The starting design is a 63-residue minibinder against the outer-membrane lipoprotein LolB from Aeromonadales. It lays its first helix across the target's strands and neighbouring loops. All structures are computed, and binding effects are likewise judged in silico rather than measured.

Target sequence: MRNLLIMLTLLWLSGCAYKAEQAPAGSWQAQQNTLSQLHNWQLSAKLGIITPDERGSLSLFWRQNSNDYRMNLTNVVGKRVFDLSRNGQNVQLTDSKGKLHQASNARDLVLELTGWDLPVEQLSYWIKGLPGVGDKVTYDAQQRPGTISAHGWQLQYLGYTQIDGLWLPSRLNLTHNDTQLRLAISQWEFK

Starting binder sequence: RAERKLVRLRVIYYMRQSRLFEKIRKAAKSGNKEKVKKLFRELFIEKLKFEREIKREERRLKQ

Here is the predicted structure of the unmutated complex.
Amino acid sequence: MRNLLIMLTLLWLSGCAYKAEQAPAGSWQAQQNTLSQLHNWQLSAKLGIITPDERGSLSLFWRQNSNDYRMNLTNVVGKRVFDLSRNGQNVQLTDSKGKLHQASNARDLVLELTGWDLPVEQLSYWIKGLPGVGDKVTYDAQQRPGTISAHGWQLQYLGYTQIDGLWLPSRLNLTHNDTQLRLAISQWEFK
Amino acid sequence: RAERKLVRLRVIYYMRQSRLFEKIRKAAKSGNKEKVKKLFRELFIEKLKFEREIKREERRLKQ
């Protein structure tokens, strides 16, 4: 009995010595190319919007298919606030009354109709934890992106979760001028 | 231009509604019945203000 327990303990200690091979340092960097190749995905999140004049939160459902996307924004009782979609060169916003508004530039359309200057195009790669070309990046203790500075925006990644072997952001804050966006992602799905 | 203001007013209202419902949920969870009552009054007042402002802007759009 006692000799078997000692043997199991020694095997356990030997296994613990190999845990360093599983260290998360560098794991995001090793998967960066994989993340850049993920063109089809969807997520559910809570989106917080904070400006000098207003603050609130919305539920976000976001489906991305290559360069095309659909974002549904609803309030906590399920009322559509707006939907935003891209299909080719056509960006379309559906307002809370179901009326369609069209443009070729998503940032301008959202700004005109909501007053929010949202970095829609940049979010498609920032939300996966990917910096854009020329972005200034700092890294956390696990060698994953901690902050991104680009185009007047400051991003802070506040948490990561592991989904199907990939480290993906679970919480981020974005600030630009007096606008703050907070994303709390509850679900990631890959196609 | 005036149509864009209507869209923006609705966006702001539904976002405010969401915030108030979140506050109500938190107050109810903590058992603070007086705060729940206060917050429902605020929700109703915000709805009345929104409905009046929307009607006012709809009249301006028709001019």

At one end of the helix, binder Glu3 and Arg4 form salt bridges with target Lys99 and Glu112. In the middle, binder Val11 and Met15 meet target Trp116, while Tyr14, Gln17 and Ser18 engage the target loop around Asn75. Farther along, binder Phe21 rests against target Val76 and Val77. Throughout, residues numbered 34 or lower are the binder's, and those numbered 46 or higher are the target's.

## Design 1

The replacements are p.Arg10Ile + p.Ser18Gln. Arg10 lies against target Lys97, and Ser18 hydrogen-bonds to the backbone of target Ser57 and Val76. Predicted affinity decreases sharply from the start. Ile10 still meets Lys97, but Gln18 keeps only the Val76 bond, and Tyr14 loses its bond to Asn75. Glutamine may be too long for the space serine occupies.

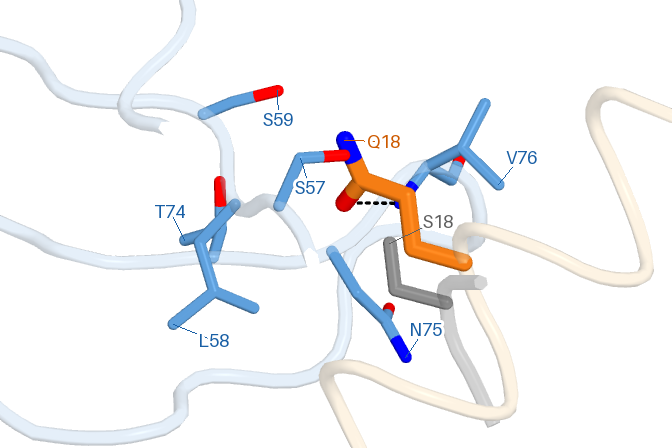
p.Ser18Gln near target Ser57, Asn75 and Val76, with the old side chain gray, the new one orange and target residues blue. Here and below, any dashes link polar atoms that lie close in one sampled model; the text goes by what most predictions agree on, which may be fewer bonds.

## Design 2

In p.Arg4His + p.Tyr14Val, the outgoing arginine pairs with target Glu112, and the tyrosine contacts Lys79 and Ser96, with a backbone hydrogen bond to Asn75. The result is a large decrease in predicted affinity. His4 trades the salt bridge for a hydrogen bond, and Val14 touches Asn75 and Val81 instead of Lys79 and Ser96. Losing either the charge or the ring could be responsible.

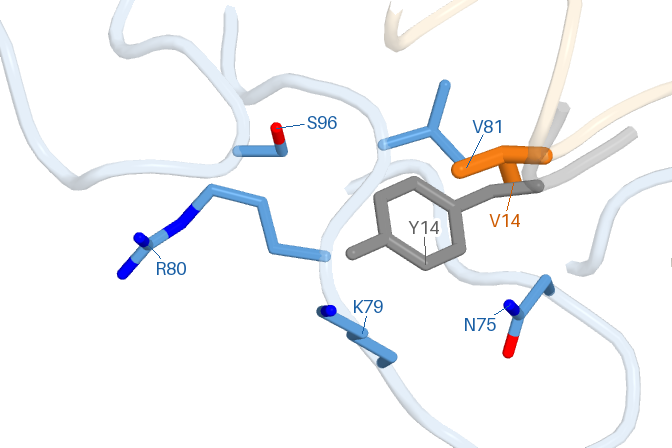
p.Tyr14Val with target Asn75, Lys79, Val81 and Ser96.

## Design 3

Next comes p.Gln17Trp + p.Arg19Lys + p.Phe21His. Gln17 hydrogen-bonds to target Asn75, Arg19 leans on Arg55, and Phe21 covers Val76 and Val77. Predicted affinity decreases steeply. Trp17 lies on the valines, Lys19 only grazes Arg55, and His21 keeps just Val76. Asn75 loses its bonds to both positions 14 and 17, a plausible cost for a polar amide.

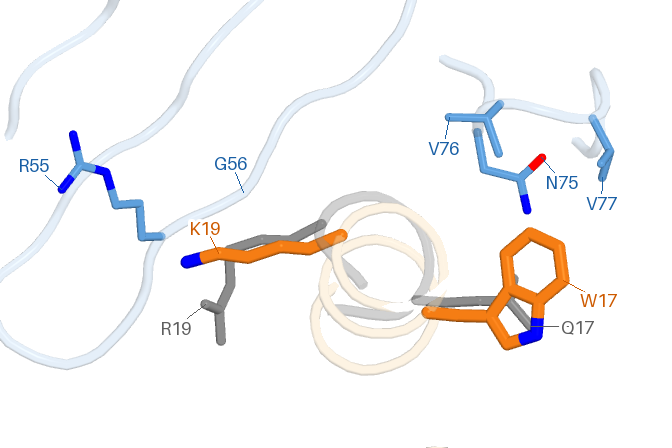
p.Gln17Trp and p.Arg19Lys with target Arg55, Asn75, Val76 and Val77.

## Design 4

This design carries p.Glu3Val + p.Ile12Leu + p.Ser18Ala. Glu3 pairs with target Lys99, Ile12 touches Glu54, and Ser18 bonds to the target backbone. Predicted affinity decreases greatly. Val3 and Leu12 hardly reach the target, and Ala18 retains only contact with Asn75. Alanine has no hydroxyl to offer the backbone, which may account for part of the loss.

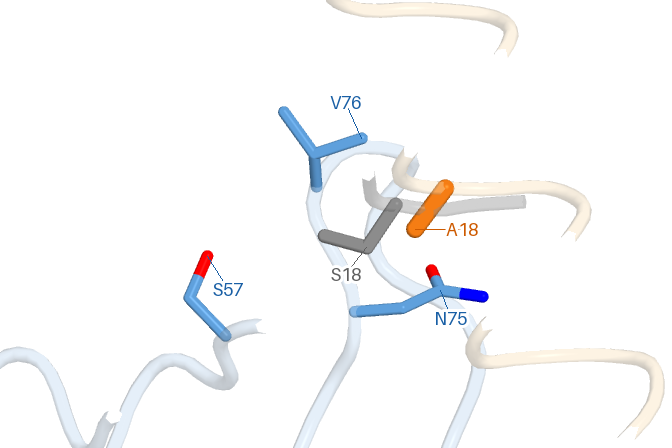
p.Ser18Ala with target Ser57, Asn75 and Val76.

## Design 5

With p.Ile12Gln + p.Met15Leu, both sites border target Glu54, and Met15 also touches Gly56 and Trp116. Predicted affinity increases, making this the current lead. Leu15 keeps methionine's partners and adds Arg55, Ser57 and Leu58. Gln12 only brushes Glu54, and Arg16 loses its salt bridge there. Leucine's branched end probably fits the space between the strand and Trp116 more snugly, though the replacements are not tested separately.

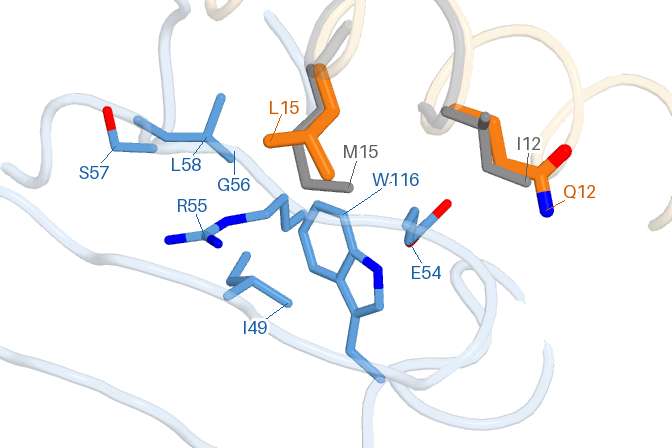
p.Met15Leu and p.Ile12Gln with target Glu54, Gly56, Leu58 and Trp116.

## Design 6

The current lead receives p.Val11Ala + p.Gln17Glu + p.Arg19His. Val11 contacts target Val81, Thr114 and Trp116, Gln17 bonds to Asn75, and Arg19 lies against Arg55. Predicted affinity increases, and this becomes the current lead, carrying all three forward with Gln12 and Leu15.

Ala11 gives up Val81, Glu17 keeps the Asn75 bond, and His19 adds Gly56. Gln12 now hydrogen-bonds to the backbone of Thr114, and Arg8 meets Leu113. The smaller alanine may let the helix settle closer, while histidine may ease repulsion from Arg55.

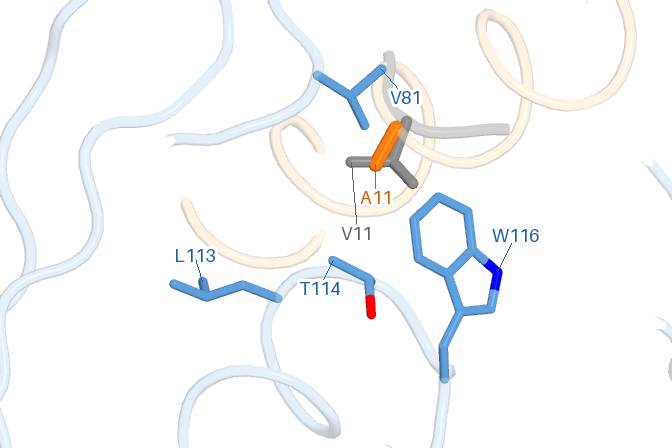
p.Val11Ala with target Val81, Thr114 and Trp116.

## Design 7

Here the replacements are p.Arg8His + p.Leu15Phe + p.Arg25Ile. Arg8 touches target Leu113 and Thr114, Leu15 sits among Ile49, Glu54 to Leu58 and Trp116, and Arg25 has no lasting partner. Relative to the current lead, predicted affinity decreases. Each position keeps its contacts, but Gln12 shifts from Glu54 to Trp116 and Ser18 loses its packing against Val76. The phenyl ring may crowd the site.

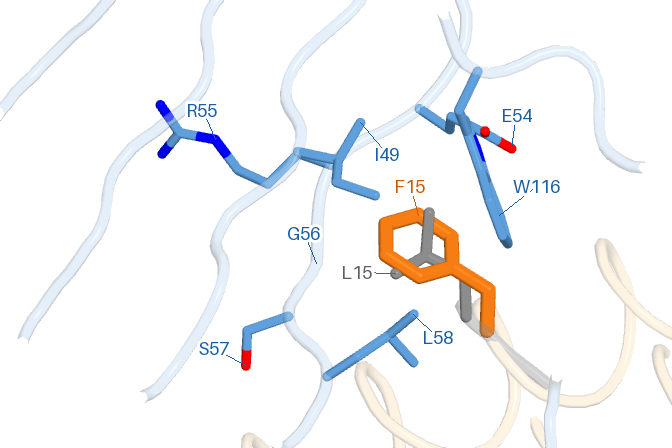
p.Leu15Phe with target Ile49, Gly56, Leu58 and Trp116.

## Design 8

The set p.Arg4Asn + p.Leu15Lys + p.His19Lys alters the partner of target Glu112, the leucine beside Trp116, and the histidine on Arg55 and Gly56. A large decrease in predicted affinity follows. The model cannot place this binder reliably, so its contacts are unknown. Burying lysine among hydrophobic side chains is likely costly, as is removing the charge facing Glu112.

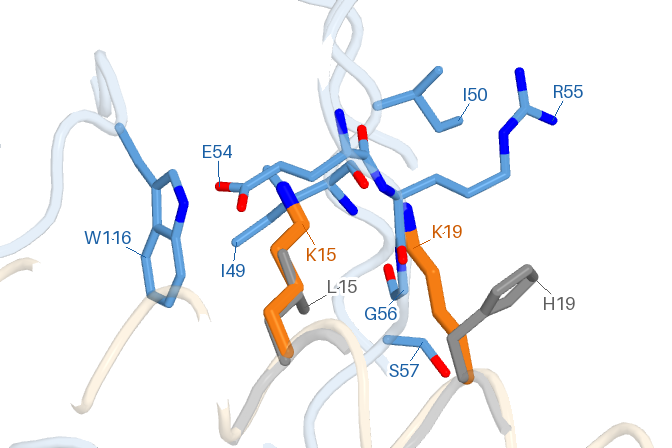
p.Leu15Lys and p.His19Lys, laid onto the earlier design's pose, with target Ile49, Arg55 and Trp116.

## Design 9

In p.Phe21Val + p.Asn32Asp + p.Glu34Lys, only Phe21 has steady target contacts, with Val76 and Val77. Predicted affinity is essentially unchanged, and the current lead stays. Val21 touches both valines, while Asp32 and Lys34 remain off the interface. This hydrophobic patch seems not to need a ring.

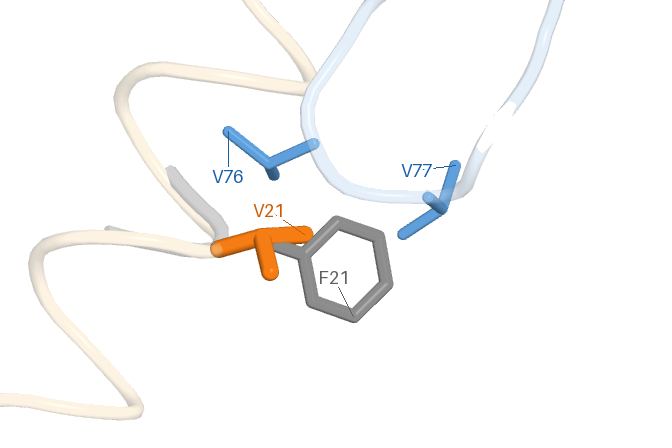
p.Phe21Val with target Val76 and Val77.

## Design 10

This design combines p.Arg8Ile + p.Leu15Ile + p.Ser18Phe. The outgoing residues respectively contact target Leu113 and Thr114, fill the site beside Trp116, and bond to Ser57 and Val76. Predicted affinity decreases markedly, and no dependable binding arrangement emerges. Phenylalanine probably cannot fit where serine does, and isoleucine, branching nearer the backbone, may not substitute for leucine.

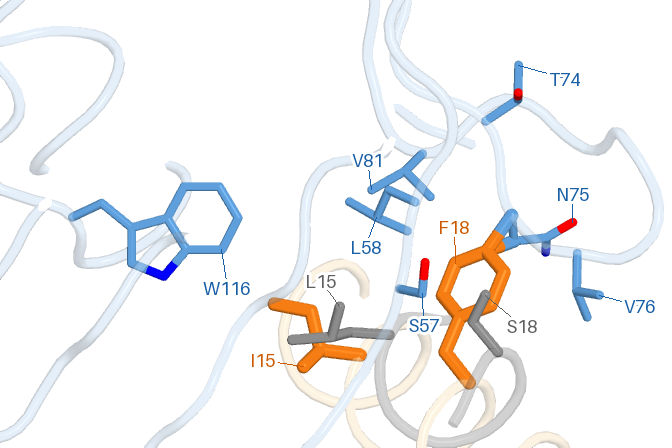
p.Leu15Ile and p.Ser18Phe with target Ser57, Leu58, Asn75, Val76 and Trp116.

## Design 11

The pair p.Arg4Lys + p.Phe21Val replaces the residues facing target Glu112 and Leu113 at one end and Val76 and Val77 at the other. Predicted affinity holds about level, so neither is adopted. Lys4 preserves the salt bridge, Val21 keeps both valines, and Glu17 gains a salt bridge to Lys79. Either long, positive side chain appears to suit Glu112.

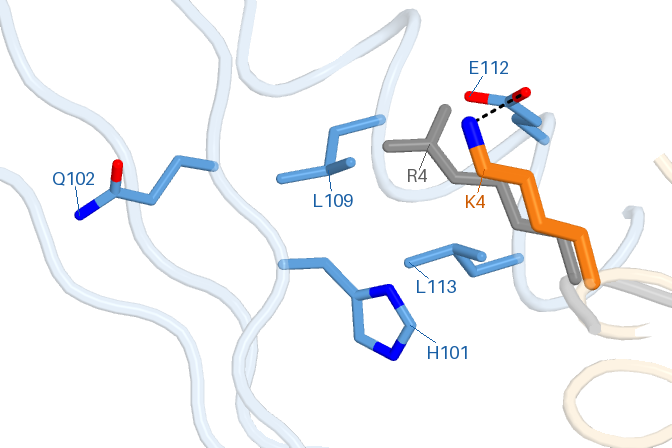
p.Arg4Lys with target Glu112 and Leu113.

## Design 12

The replacements are p.Glu3Asp + p.Phe21Met, where Glu3 pairs with target Lys99 and Phe21 covers Val76 and Val77. There is no clear change in predicted affinity, and the current lead remains. Met21 keeps both contacts, whereas the shorter Asp3 scarcely reaches Lys99 and His101. The Lys99 salt bridge therefore looks dispensable.

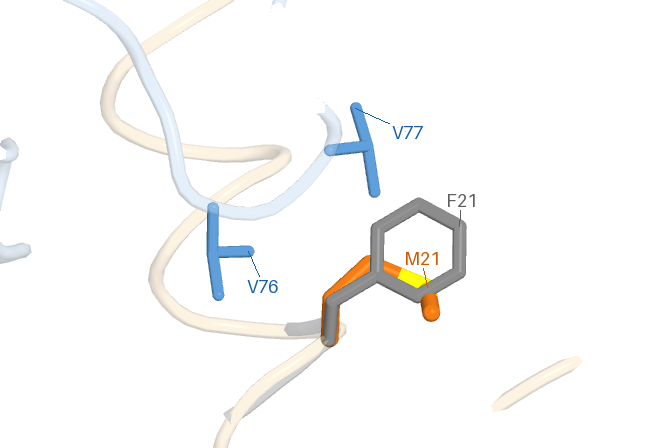
p.Phe21Met with target Val76 and Val77.

## Design 13

Tyrosines enter through p.Arg10Tyr + p.Phe21Tyr + p.Glu22Tyr. Arg10 sits near the like charge of target Lys97, Phe21 covers the valines, and Glu22 pairs with Lys46, bonds to Ser57 and touches Val76. Predicted affinity stays about the same, leaving the current lead in place. Tyr10 contacts Ser96 and Lys97, Tyr21 keeps the valines, and Tyr22 has no stable partner. Relieved repulsion may offset the lost salt bridge, or both may matter little.

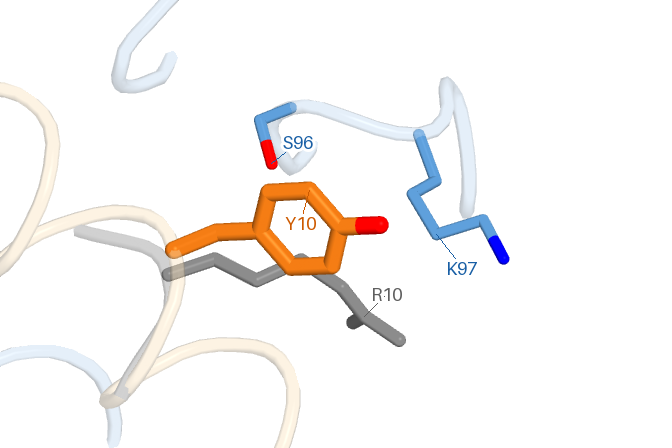
p.Arg10Tyr with target Ser96 and Lys97.

## Design 14

Next is p.Ala11Pro + p.Glu17Arg + p.Phe21Gln. Ala11 touches target Thr114 and Trp116, Glu17 bonds to Asn75, and Phe21 rests on the valines. Predicted affinity decreases heavily, and the binder's position is too uncertain to assign contacts. Proline likely disrupts the helix in the middle of the interface, and Arg17 could be repelled by target Lys79.

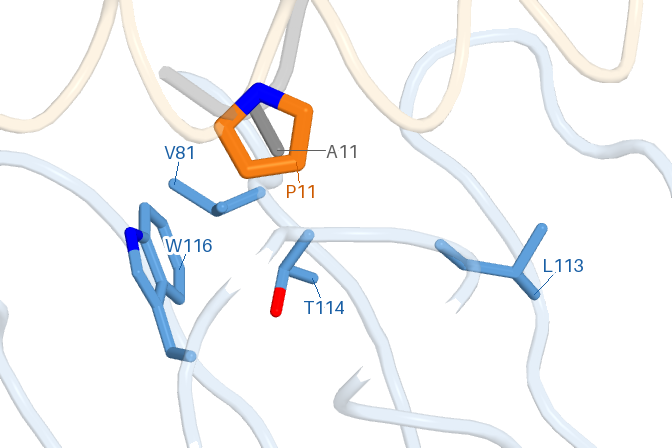
p.Ala11Pro, laid onto the earlier design's pose, with target Val81, Thr114 and Trp116.

## Design 15

In p.Arg4Asp + p.Ala11Ile, the arginine being replaced pairs with target Glu112, and the alanine meets Thr114 and Trp116. The outcome is a decrease in predicted affinity. Asp4 puts a negative charge near Glu112. Ile11 reaches Val81, but Arg8 and Gln12 lose their hydrogen bonds to the backbone of Leu113 and Thr114. Both repulsion and added bulk could push the helix away.

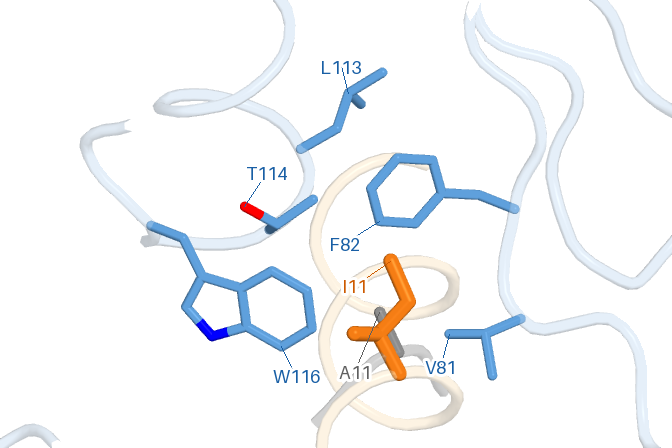
p.Ala11Ile with target Val81, Leu113, Thr114 and Trp116.

## Design 16

This design has p.Tyr14Phe + p.Arg25Phe. Tyr14 engages target Asn75, Lys79 and Ser96, while Arg25 makes no consistent contact. Predicted affinity is about the same, and neither is carried forward. Phe14 preserves tyrosine's interactions, suggesting that the hydroxyl is unnecessary. Phe25 reaches Val76 as Ser18 and Phe21 stop resting against it, apparently an even exchange.

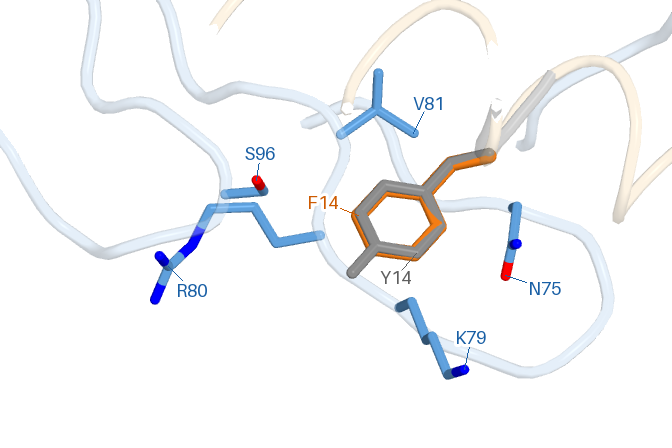
p.Tyr14Phe with target Asn75, Lys79 and Ser96.

## Design 17

With p.Leu15Trp + p.Glu22Ser, the replaced leucine lies between the target strand and Trp116, and the glutamate engages Lys46, Ser57 and Val76. Predicted affinity decreases. Trp15 gains hydrogen bonds to Glu54 and Ser57, but Ala11 leaves Thr114 and Trp116, and Ser22 only skims its neighbours. Since Glu22's contacts vanish without net cost in design 13, the bulky indole displacing the helix is the likelier cause.

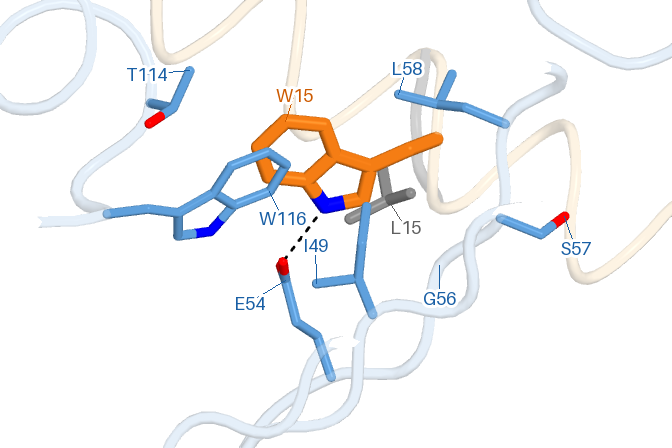
p.Leu15Trp with target Ile49, Glu54, Ser57 and Trp116.

## Design 18

The replacements are p.Arg4Lys + p.Gln12His + p.Arg25Ala. Arg4 pairs with target Glu112, Gln12 touches Glu54 and bonds to the Thr114 backbone, and Arg25 is free of steady contacts. Predicted affinity is effectively unchanged, so the current lead stands. Lys4 keeps the salt bridge, and Ala25 stays clear. His12 keeps the Thr114 bond and adds bonds to Glu54 and Trp116, perhaps offset by Arg8 and Ala11 losing packing against Leu113 and Thr114.

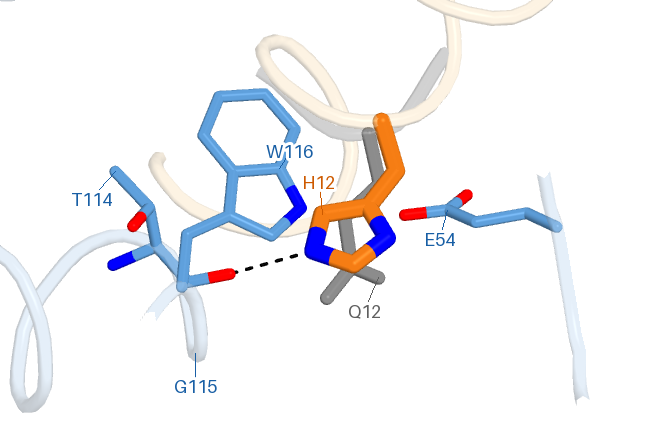
p.Gln12His with target Glu54, Thr114 and Trp116.

## The final design

Design 6 is the best overall, carrying p.Val11Ala + p.Ile12Gln + p.Met15Leu + p.Gln17Glu + p.Arg19His. Its predicted affinity is far above that of the starting design, and its interface is modelled with confidence.

Final binder sequence: RAERKLVRLRAQYYLRESHLFEKIRKAAKSGNKEKVKKLFRELFIEKLKFEREIKREERRLKQ

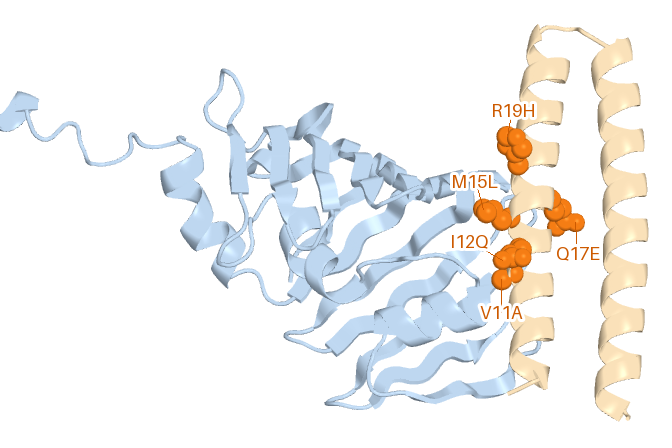
The whole final complex, with the target pale blue, the binder pale orange and side chains that differ from the start as orange spheres.

## What this target wants

Because replacements come in groups, these preferences are inferences. At the centre, the predictions favor leucine at binder position 15, among target Ile49, Leu58 and Trp116, and a small alanine at 11. They favor serine at 18 for bonding to the target backbone, as every design that replaces it has much lower predicted affinity.

Around that centre, the predictions favor an aromatic ring at 14, glutamine or histidine at 12 to reach the Thr114 backbone, and a hydrogen-bonding partner for Asn75 at 17, such as glutamate. Histidine at 19 suits the neighbourhood of Arg55, and arginine or lysine at 4 complements Glu112. Position 21 accepts varied hydrophobic side chains against Val76 and Val77, while 3, 10, 22 and 25 appear more forgiving.

The predictions argue against large rings or lysine at 15, bulk or proline at 11, and loss of the positive charge at 4. Extra contacts do not reliably raise predicted affinity, especially when the side chain making them appears to disturb its neighbours.